Client: The target is a predicted metal-binding protein from Eubacteriales, possibly just one domain of it. Its sequence is: MQQADLMEKFEALGKSLECRTNCAEIDVSRIVFDAGLRKSCEMNSCGAYGRNYMCPPFCGEIHELIDKAKSYQKAFVFQSIHALEDSFDIENMEKGSLVHSRIVCDMGQYARAADAQCLVLGAGGCRNCTPCAAQKGEPCRFPEKAFPSLEAYGVFVSKLAQACGMRYINGANTVTYFGVVLYDPA

The starting design is a 68-residue minibinder: RNFSRRERRTLEILKERFSKGGKEMEEIFEEILKYLKEDNKKEAKKVIDKYAVLMSDMDLQMFLYFLQ

In silico complex, binder last:
Amino acid sequence: MQQADLMEKFEALGKSLECRTNCAEIDVSRIVFDAGLRKSCEMNSCGAYGRNYMCPPFCGEIHELIDKAKSYQKAFVFQSIHALEDSFDIENMEKGSLVHSRIVCDMGQYARAADAQCLVLGAGGCRNCTPCAAQKGEPCRFPEKAFPSLEAYGVFVSKLAQACGMRYINGANTVTYFGVVLYDPA
Amino acid sequence: RNFSRRERRTLEILKERFSKGGKEMEEIFEEILKYLKEDNKKEAKKVIDKYAVLMSDMDLQMFLYFLQ
């Protein structure tokens, strides 16, 4: 799997969903990881902590996840940008997050089919099931659609944007979400 | 500084989310809010930057919108 394959797939998704997008590839060594981000998840402000297999604590110990992410050579970094009625339009922020989750899922399924060893990270926890099978102690129902977040792997997203030459905020009345495919080129 | 209806709702959401993190996180929110009420964007930004690693990506973006 090569950068050009990921770029071609991502650009097609952006066009199909009529979604403003950007992408870039960097060496994983340029990514800033911070184990302190686990405290943000443990606050459970979003309500997902301990409720799905892709969020802490089910997803694993933070230093193990960071070490896993650092084992790859390349990061294909992408963003989606969504219009809001104003910069505090929470409803359209949520709509944008659902579109971004679809992009991450489609990119992740494509990438895993080409390279089963890749690691795909998105924005926020898994929302495929309500409730998640984790609440019943049962196996995940849709493992092929489940992807962990950048924050669960200790990726500091504002610094990731900087390392890629991407904007973290893409203007007034927008919201931006990030995703990444971590892989070793063939 | 006068906050719009949506800005006030956003601040209420951030307050609730930070309160789940305990007293330390609640104090961080109140310090940021103090400077936002004073329209002191410079000092608000310093506190936001200092504690950004403890914030979710969405919470950080929301605070940064108050500085626009």

What site does it cover?

Consultant: A surface of helices, strands and loops, including the target's Ser40, Phe88 and Tyr168. All structures and outcomes here come from computation, and none from experiment. Each step is compared with the baseline, the best design so far. Swapped residues are the binder's, and the partners they touch are the target's.

Client: What does Gln61→Glu do? In helix 4, the glutamine lies against Tyr168 and hydrogen-bonds to the backbone of Thr176.

Consultant: It is predicted to diminish binding sharply. No reliable bound arrangement emerges, so any explanation is tentative, but glutamate adds negative charge and cannot donate a hydrogen bond as glutamine does.

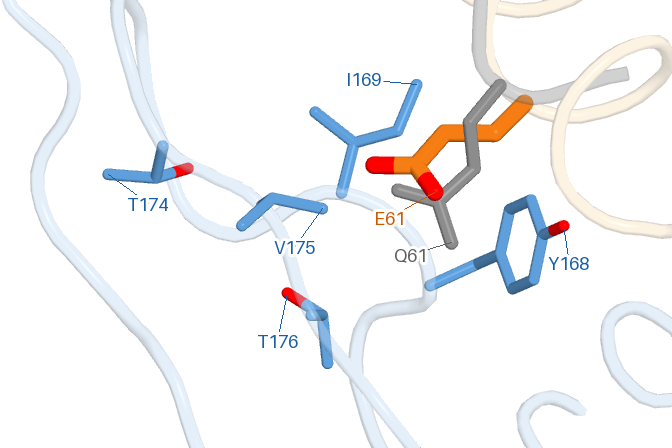
Gln61→Glu near Tyr168 and Thr176, with the old side chain gray, the new one orange and target residues blue. Here and below, any dashes link polar atoms that lie close in one sampled model; only those that persist from model to model count as bonds in the text.

Client: And Leu60→Ile, next door? That leucine also rests on Tyr168.

Consultant: Predicted binding diminishes. Isoleucine still meets Tyr168, but branching nearer the backbone may suit this helical position less well.

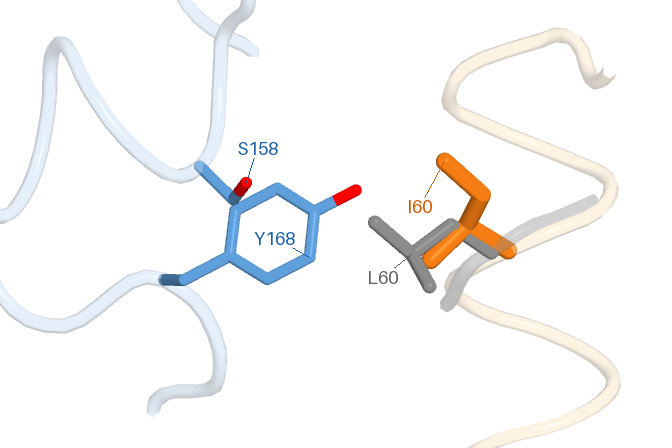
Leu60→Ile beside the target's Ser158 and Tyr168.

Client: One turn along, Leu64 touches Tyr168 and Ile169. How does Leu64→Phe fare?

Consultant: This swap is predicted to diminish binding. The ring keeps both partners, so local contacts don't explain the loss.

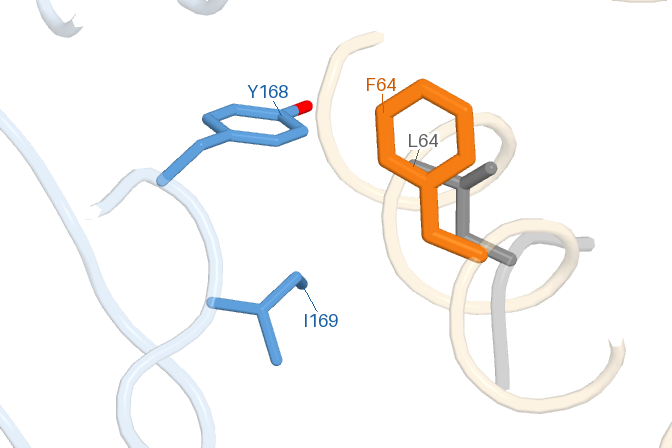
Leu64→Phe with the target's Tyr168 and Ile169.

Client: What about Lys20→Gln + Val53→Tyr? Lys20, in helix 1, grazes Met43, Asn44 and Ser45, while Val53, in helix 3, sits against Asp34 and Leu37.

Consultant: Together they are predicted to diminish binding. Gln20 stays peripheral, and Tyr53 trades valine's partners for Gly36. The ring may be too large, though either swap could be responsible.

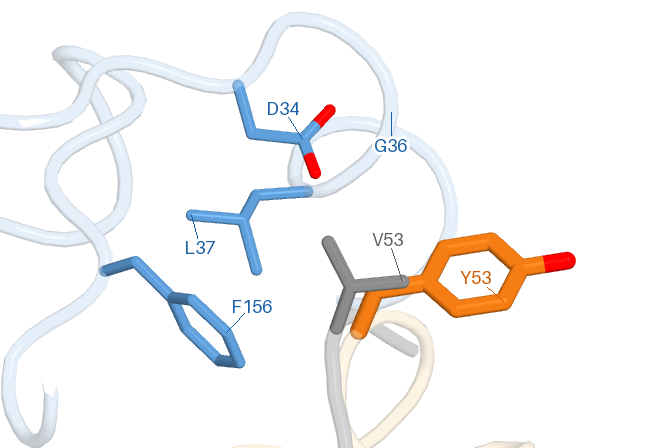
Val53→Tyr among the target's Asp34, Gly36, Leu37 and Phe156.

Client: Suppose Leu64→Gln replaces the leucine touching Tyr168 and Ile169?

Consultant: Binding is expected to diminish. Glutamine finds no lasting partner, and new contacts elsewhere don't compensate. Since phenylalanine also falls short, this patch probably prefers both leucine's shape and its nonpolar character.

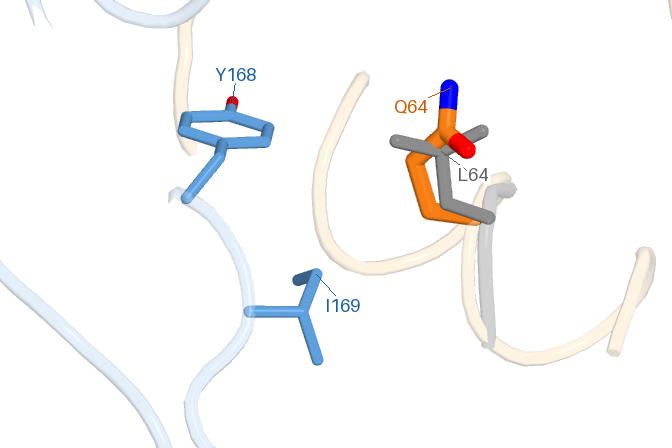
Leu64→Gln alongside the target's Tyr168 and Ile169.

Client: Gly21, in helix 1, only brushes Met43. What happens with Gly21→Glu?

Consultant: Modelled binding diminishes greatly, and the binder can no longer be placed with confidence. Perhaps there is little room for a side chain here.

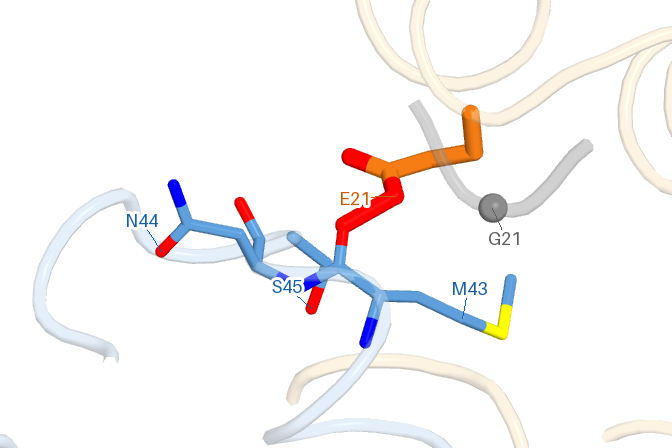
Gly21→Glu near the target's Met43, Asn44 and Ser45.

Client: And Lys20→Asp, reversing the charge that skims Met43, Asn44 and Ser45?

Consultant: That is predicted to diminish binding. Aspartate makes no consistent contact, possibly because it is too short, and it is also a poorer helix former.

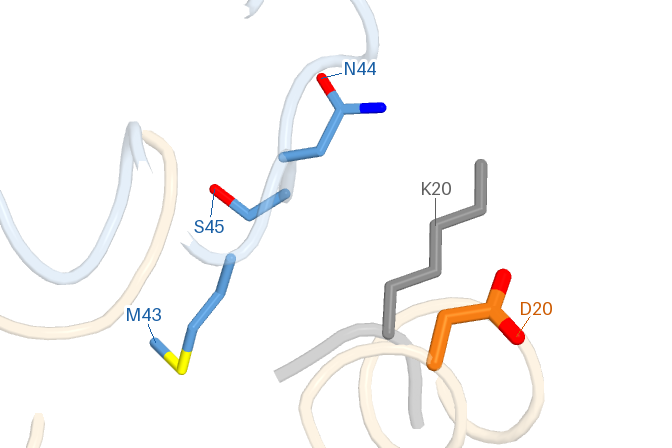
Lys20→Asp with the target's Met43, Asn44 and Ser45.

Client: Arg6, in helix 1, forms salt bridges with Glu85, Asp86 and Asp89 and leans on Phe88. What of Arg6→Glu?

Consultant: The prediction is diminished binding. The bridges vanish and glutamate sits close to Asp86, so repulsion from this acidic loop probably replaces attraction.

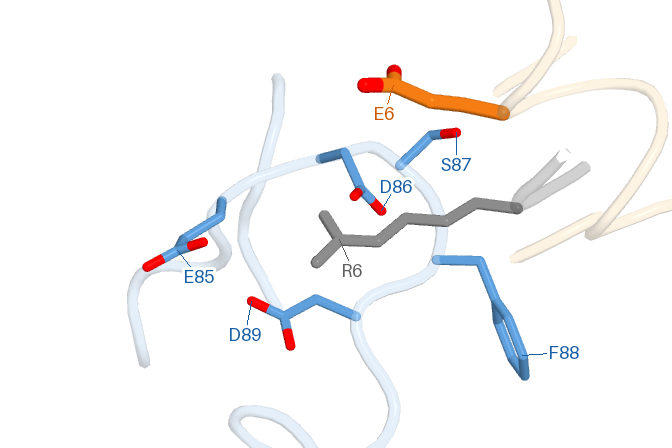
Arg6→Glu facing the target's Glu85, Asp86, Phe88 and Asp89.

Client: Back at the leucine resting on Tyr168, how does Leu60→Val do?

Consultant: It is predicted to diminish binding steeply. Valine scarcely reaches Tyr168. It branches like isoleucine but is shorter, which may explain the larger loss.

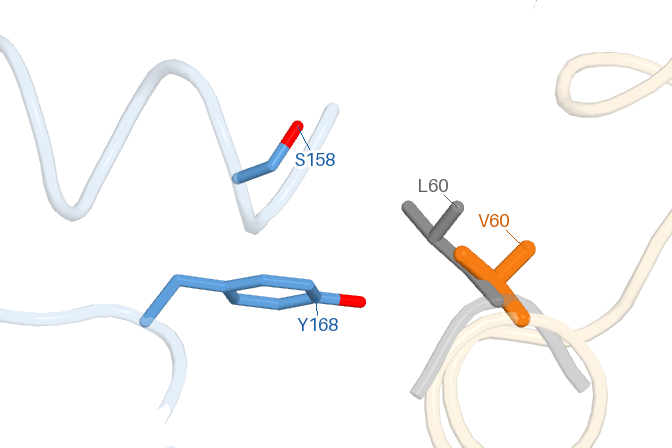
Leu60→Val near the target's Ser158 and Tyr168.

Client: What if Lys20→Leu replaces the lysine at the fringe of Met43, Asn44 and Ser45?

Consultant: Computed binding diminishes. Leucine settles against Ser45, but the binder's Arg6 loses its bridges to Glu85 and Asp89. That distant cost may outweigh the local gain.

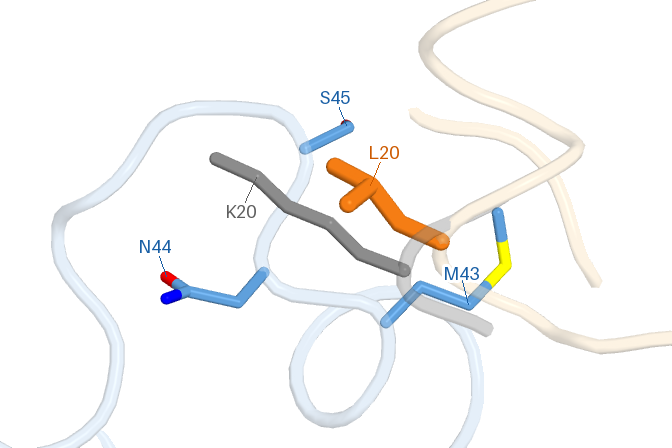
Lys20→Leu beside the target's Met43, Asn44 and Ser45.

Client: And Leu60→Lys, putting a charge where leucine meets Tyr168?

Consultant: This step is predicted to diminish binding, although lysine keeps that contact and adds a hydrogen bond to Ser158. Leucine's nonpolar fit seems to be worth more.

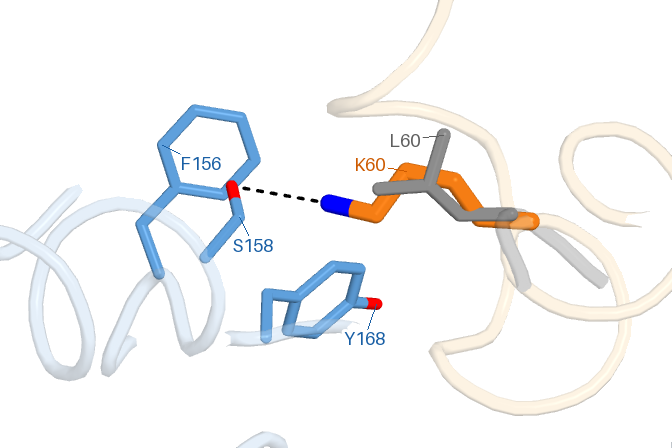
Leu60→Lys with the target's Phe156, Ser158 and Tyr168.

Client: How about Val53→Tyr + Ser56→Asn? The valine touches Asp34 and Leu37, and Ser56, in a loop, makes a backbone hydrogen bond to Ser40.

Consultant: Predicted binding is essentially unchanged, so the starting design remains the baseline. Tyr53 only skims the surface, while the binder's Asn56, Arg17 and Asp59 hydrogen-bond to Ser45. Gains and losses may cancel.

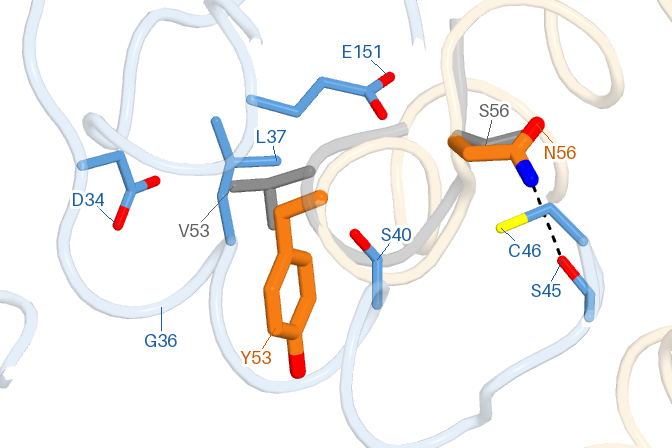
Val53→Tyr + Ser56→Asn near the target's Asp34, Leu37, Ser40 and Ser45.

Client: What does Val53→Ile do at that same contact with Asp34 and Leu37?

Consultant: It is predicted to boost binding and joins the baseline. Isoleucine keeps both partners and reaches Phe156, so its extra carbon probably fills a small gap. Elsewhere, the binder's Arg17 gains a hydrogen bond to the backbone of Ser45, while its Arg6 loses the bridge to Asp89.

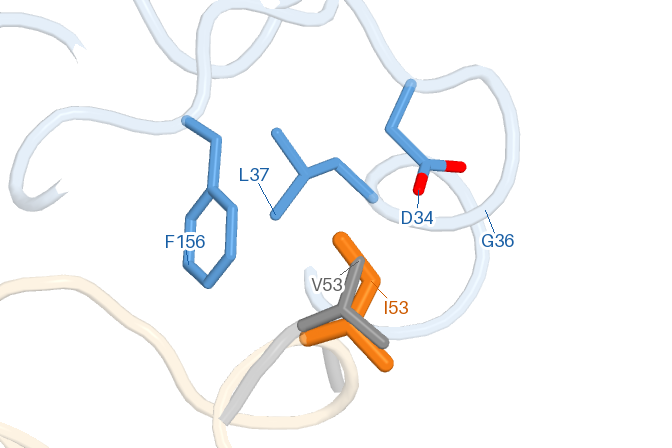
Val53→Ile among the target's Asp34, Leu37 and Phe156.

Client: With Ile53 in place, what about Gly21→Phe, where glycine just brushes Met43?

Consultant: Binding is predicted to diminish severely. The ring lies against Met43 and Ser45, but the binder's Arg6 loses its hold on Glu85, Phe88 and Asp89. Bulk here may displace helix 1, which would fit the glutamate result too.

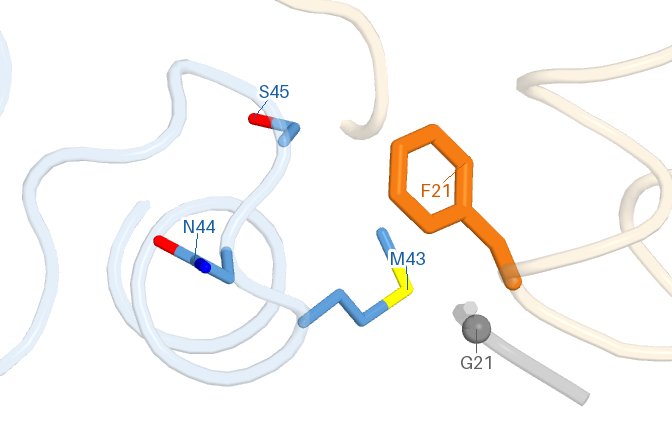
Gly21→Phe beside the target's Met43, Asn44 and Ser45.

Client: And Leu54→Gln + Phe66→Leu? Leu54, in helix 3, touches Lys39, and Phe66, in helix 4, touches Phe88.

Consultant: The pair greatly diminishes predicted binding. Gln54 gives up Lys39 for a backbone hydrogen bond to Ser40, while Leu66 still meets Phe88. Reduced nonpolar surface is a plausible cause, but neither swap can be singled out.

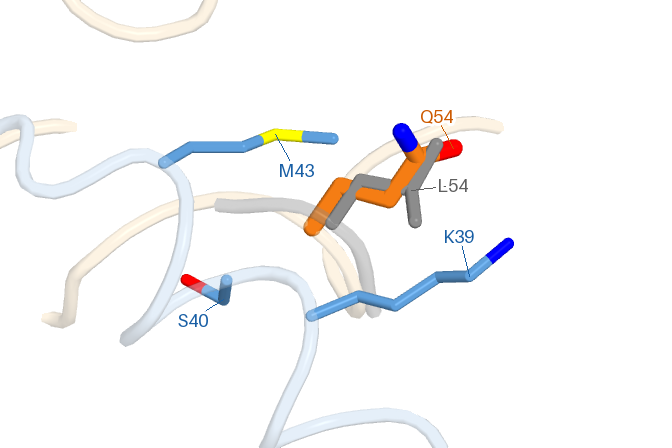
Leu54→Gln with the target's Lys39, Ser40 and Met43.

Client: What about Arg6→Gln + Glu7→Lys? Arg6 now bridges to Glu85 and Asp86, and both old residues touch Phe88.

Consultant: They are predicted to diminish binding substantially. Lys7 keeps Phe88, but Gln6 merely rests against Asp86, and the binder's Arg17 lets go of Ser45. Losing the salt bridges probably matters, as with Arg6→Glu, though the lysine's share is unknown.

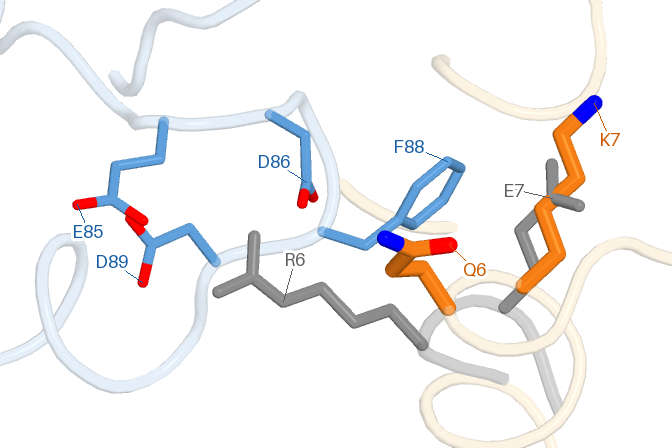
Arg6→Gln + Glu7→Lys facing the target's Glu85, Asp86, Phe88 and Asp89.

Client: Tyr65, in helix 4, nestles among Ser87, Phe88, Met93 and Ile169 and hydrogen-bonds to the backbone of Thr174. What follows from Tyr65→Phe?

Consultant: A predicted boost in binding, so Phe65 is carried forward with Ile53. The hydrogen bond goes, but the ring keeps its other partners and adds Val175, while the binder's Gln68 hydrogen-bonds to Ser87. This largely nonpolar pocket may prefer a ring without a hydroxyl.

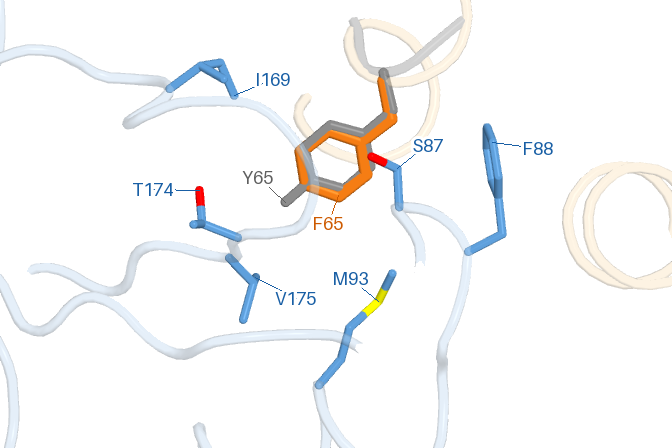
Tyr65→Phe among the target's Phe88, Met93, Ile169, Thr174 and Val175.

Client: And Thr10→Val + Gln61→Lys? Thr10, in helix 1, touches Phe88. Gln61 now touches Tyr168 and Ile169 and still bonds to the backbone of Thr176.

Consultant: This step is predicted to boost binding, and both swaps enter the baseline. Val10 contacts Ile90 as well as Phe88, and Lys61 keeps Tyr168 and the Thr176 bond. Valine plausibly suits its nonpolar neighbors, and lysine, unlike glutamate, can donate a hydrogen bond, but their contributions can't be separated.

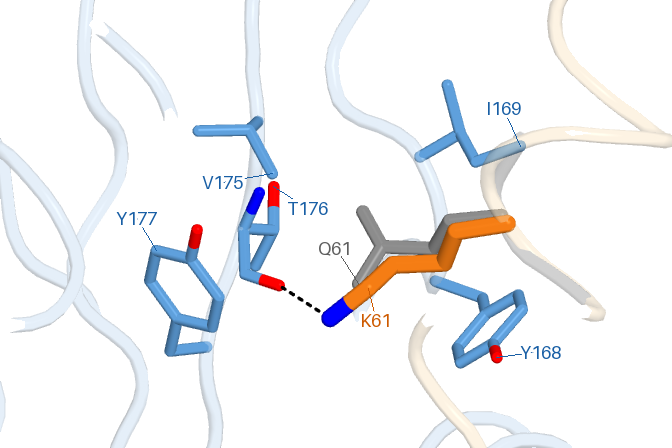
Gln61→Lys near the target's Tyr168, Ile169 and Thr176.

Client: Which design is best overall?

Consultant: The one carrying Thr10→Val + Val53→Ile + Gln61→Lys + Tyr65→Phe. It is predicted to bind far better than the start, with a confidently modelled interface: RNFSRRERRVLEILKERFSKGGKEMEEIFEEILKYLKEDNKKEAKKVIDKYAILMSDMDLKMFLFFLQ

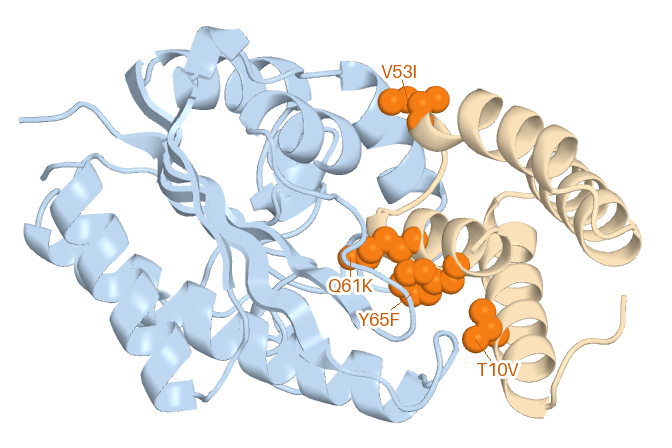
The final complex, with the target pale blue, the binder pale orange and side chains that differ from the start as orange spheres.

Client: So what does this target want from a binder?

Consultant: The predictions favor closely fitted nonpolar side chains: leucines at binder positions 60 and 64 against the target's Tyr168, phenylalanine at 65 in the pocket by Met93 and Val175, and isoleucine at 53 beside Leu37 and Phe156. They also favor arginine at 6 facing the acidic loop and, as a pair, valine at 10 with lysine at 61, where a hydrogen-bond donor seems to matter. The binder's Lys20 and Gly21 are best kept, and replacing its Leu54 and Phe66 together is costly.

They disfavor negative charge at binder positions 6, 20, 21 and 61, bulk at 21, branching near the backbone or lysine at 60, and an aromatic or polar side chain at 64. A new local contact can come with losses elsewhere, so each swap should be judged across the whole predicted interface.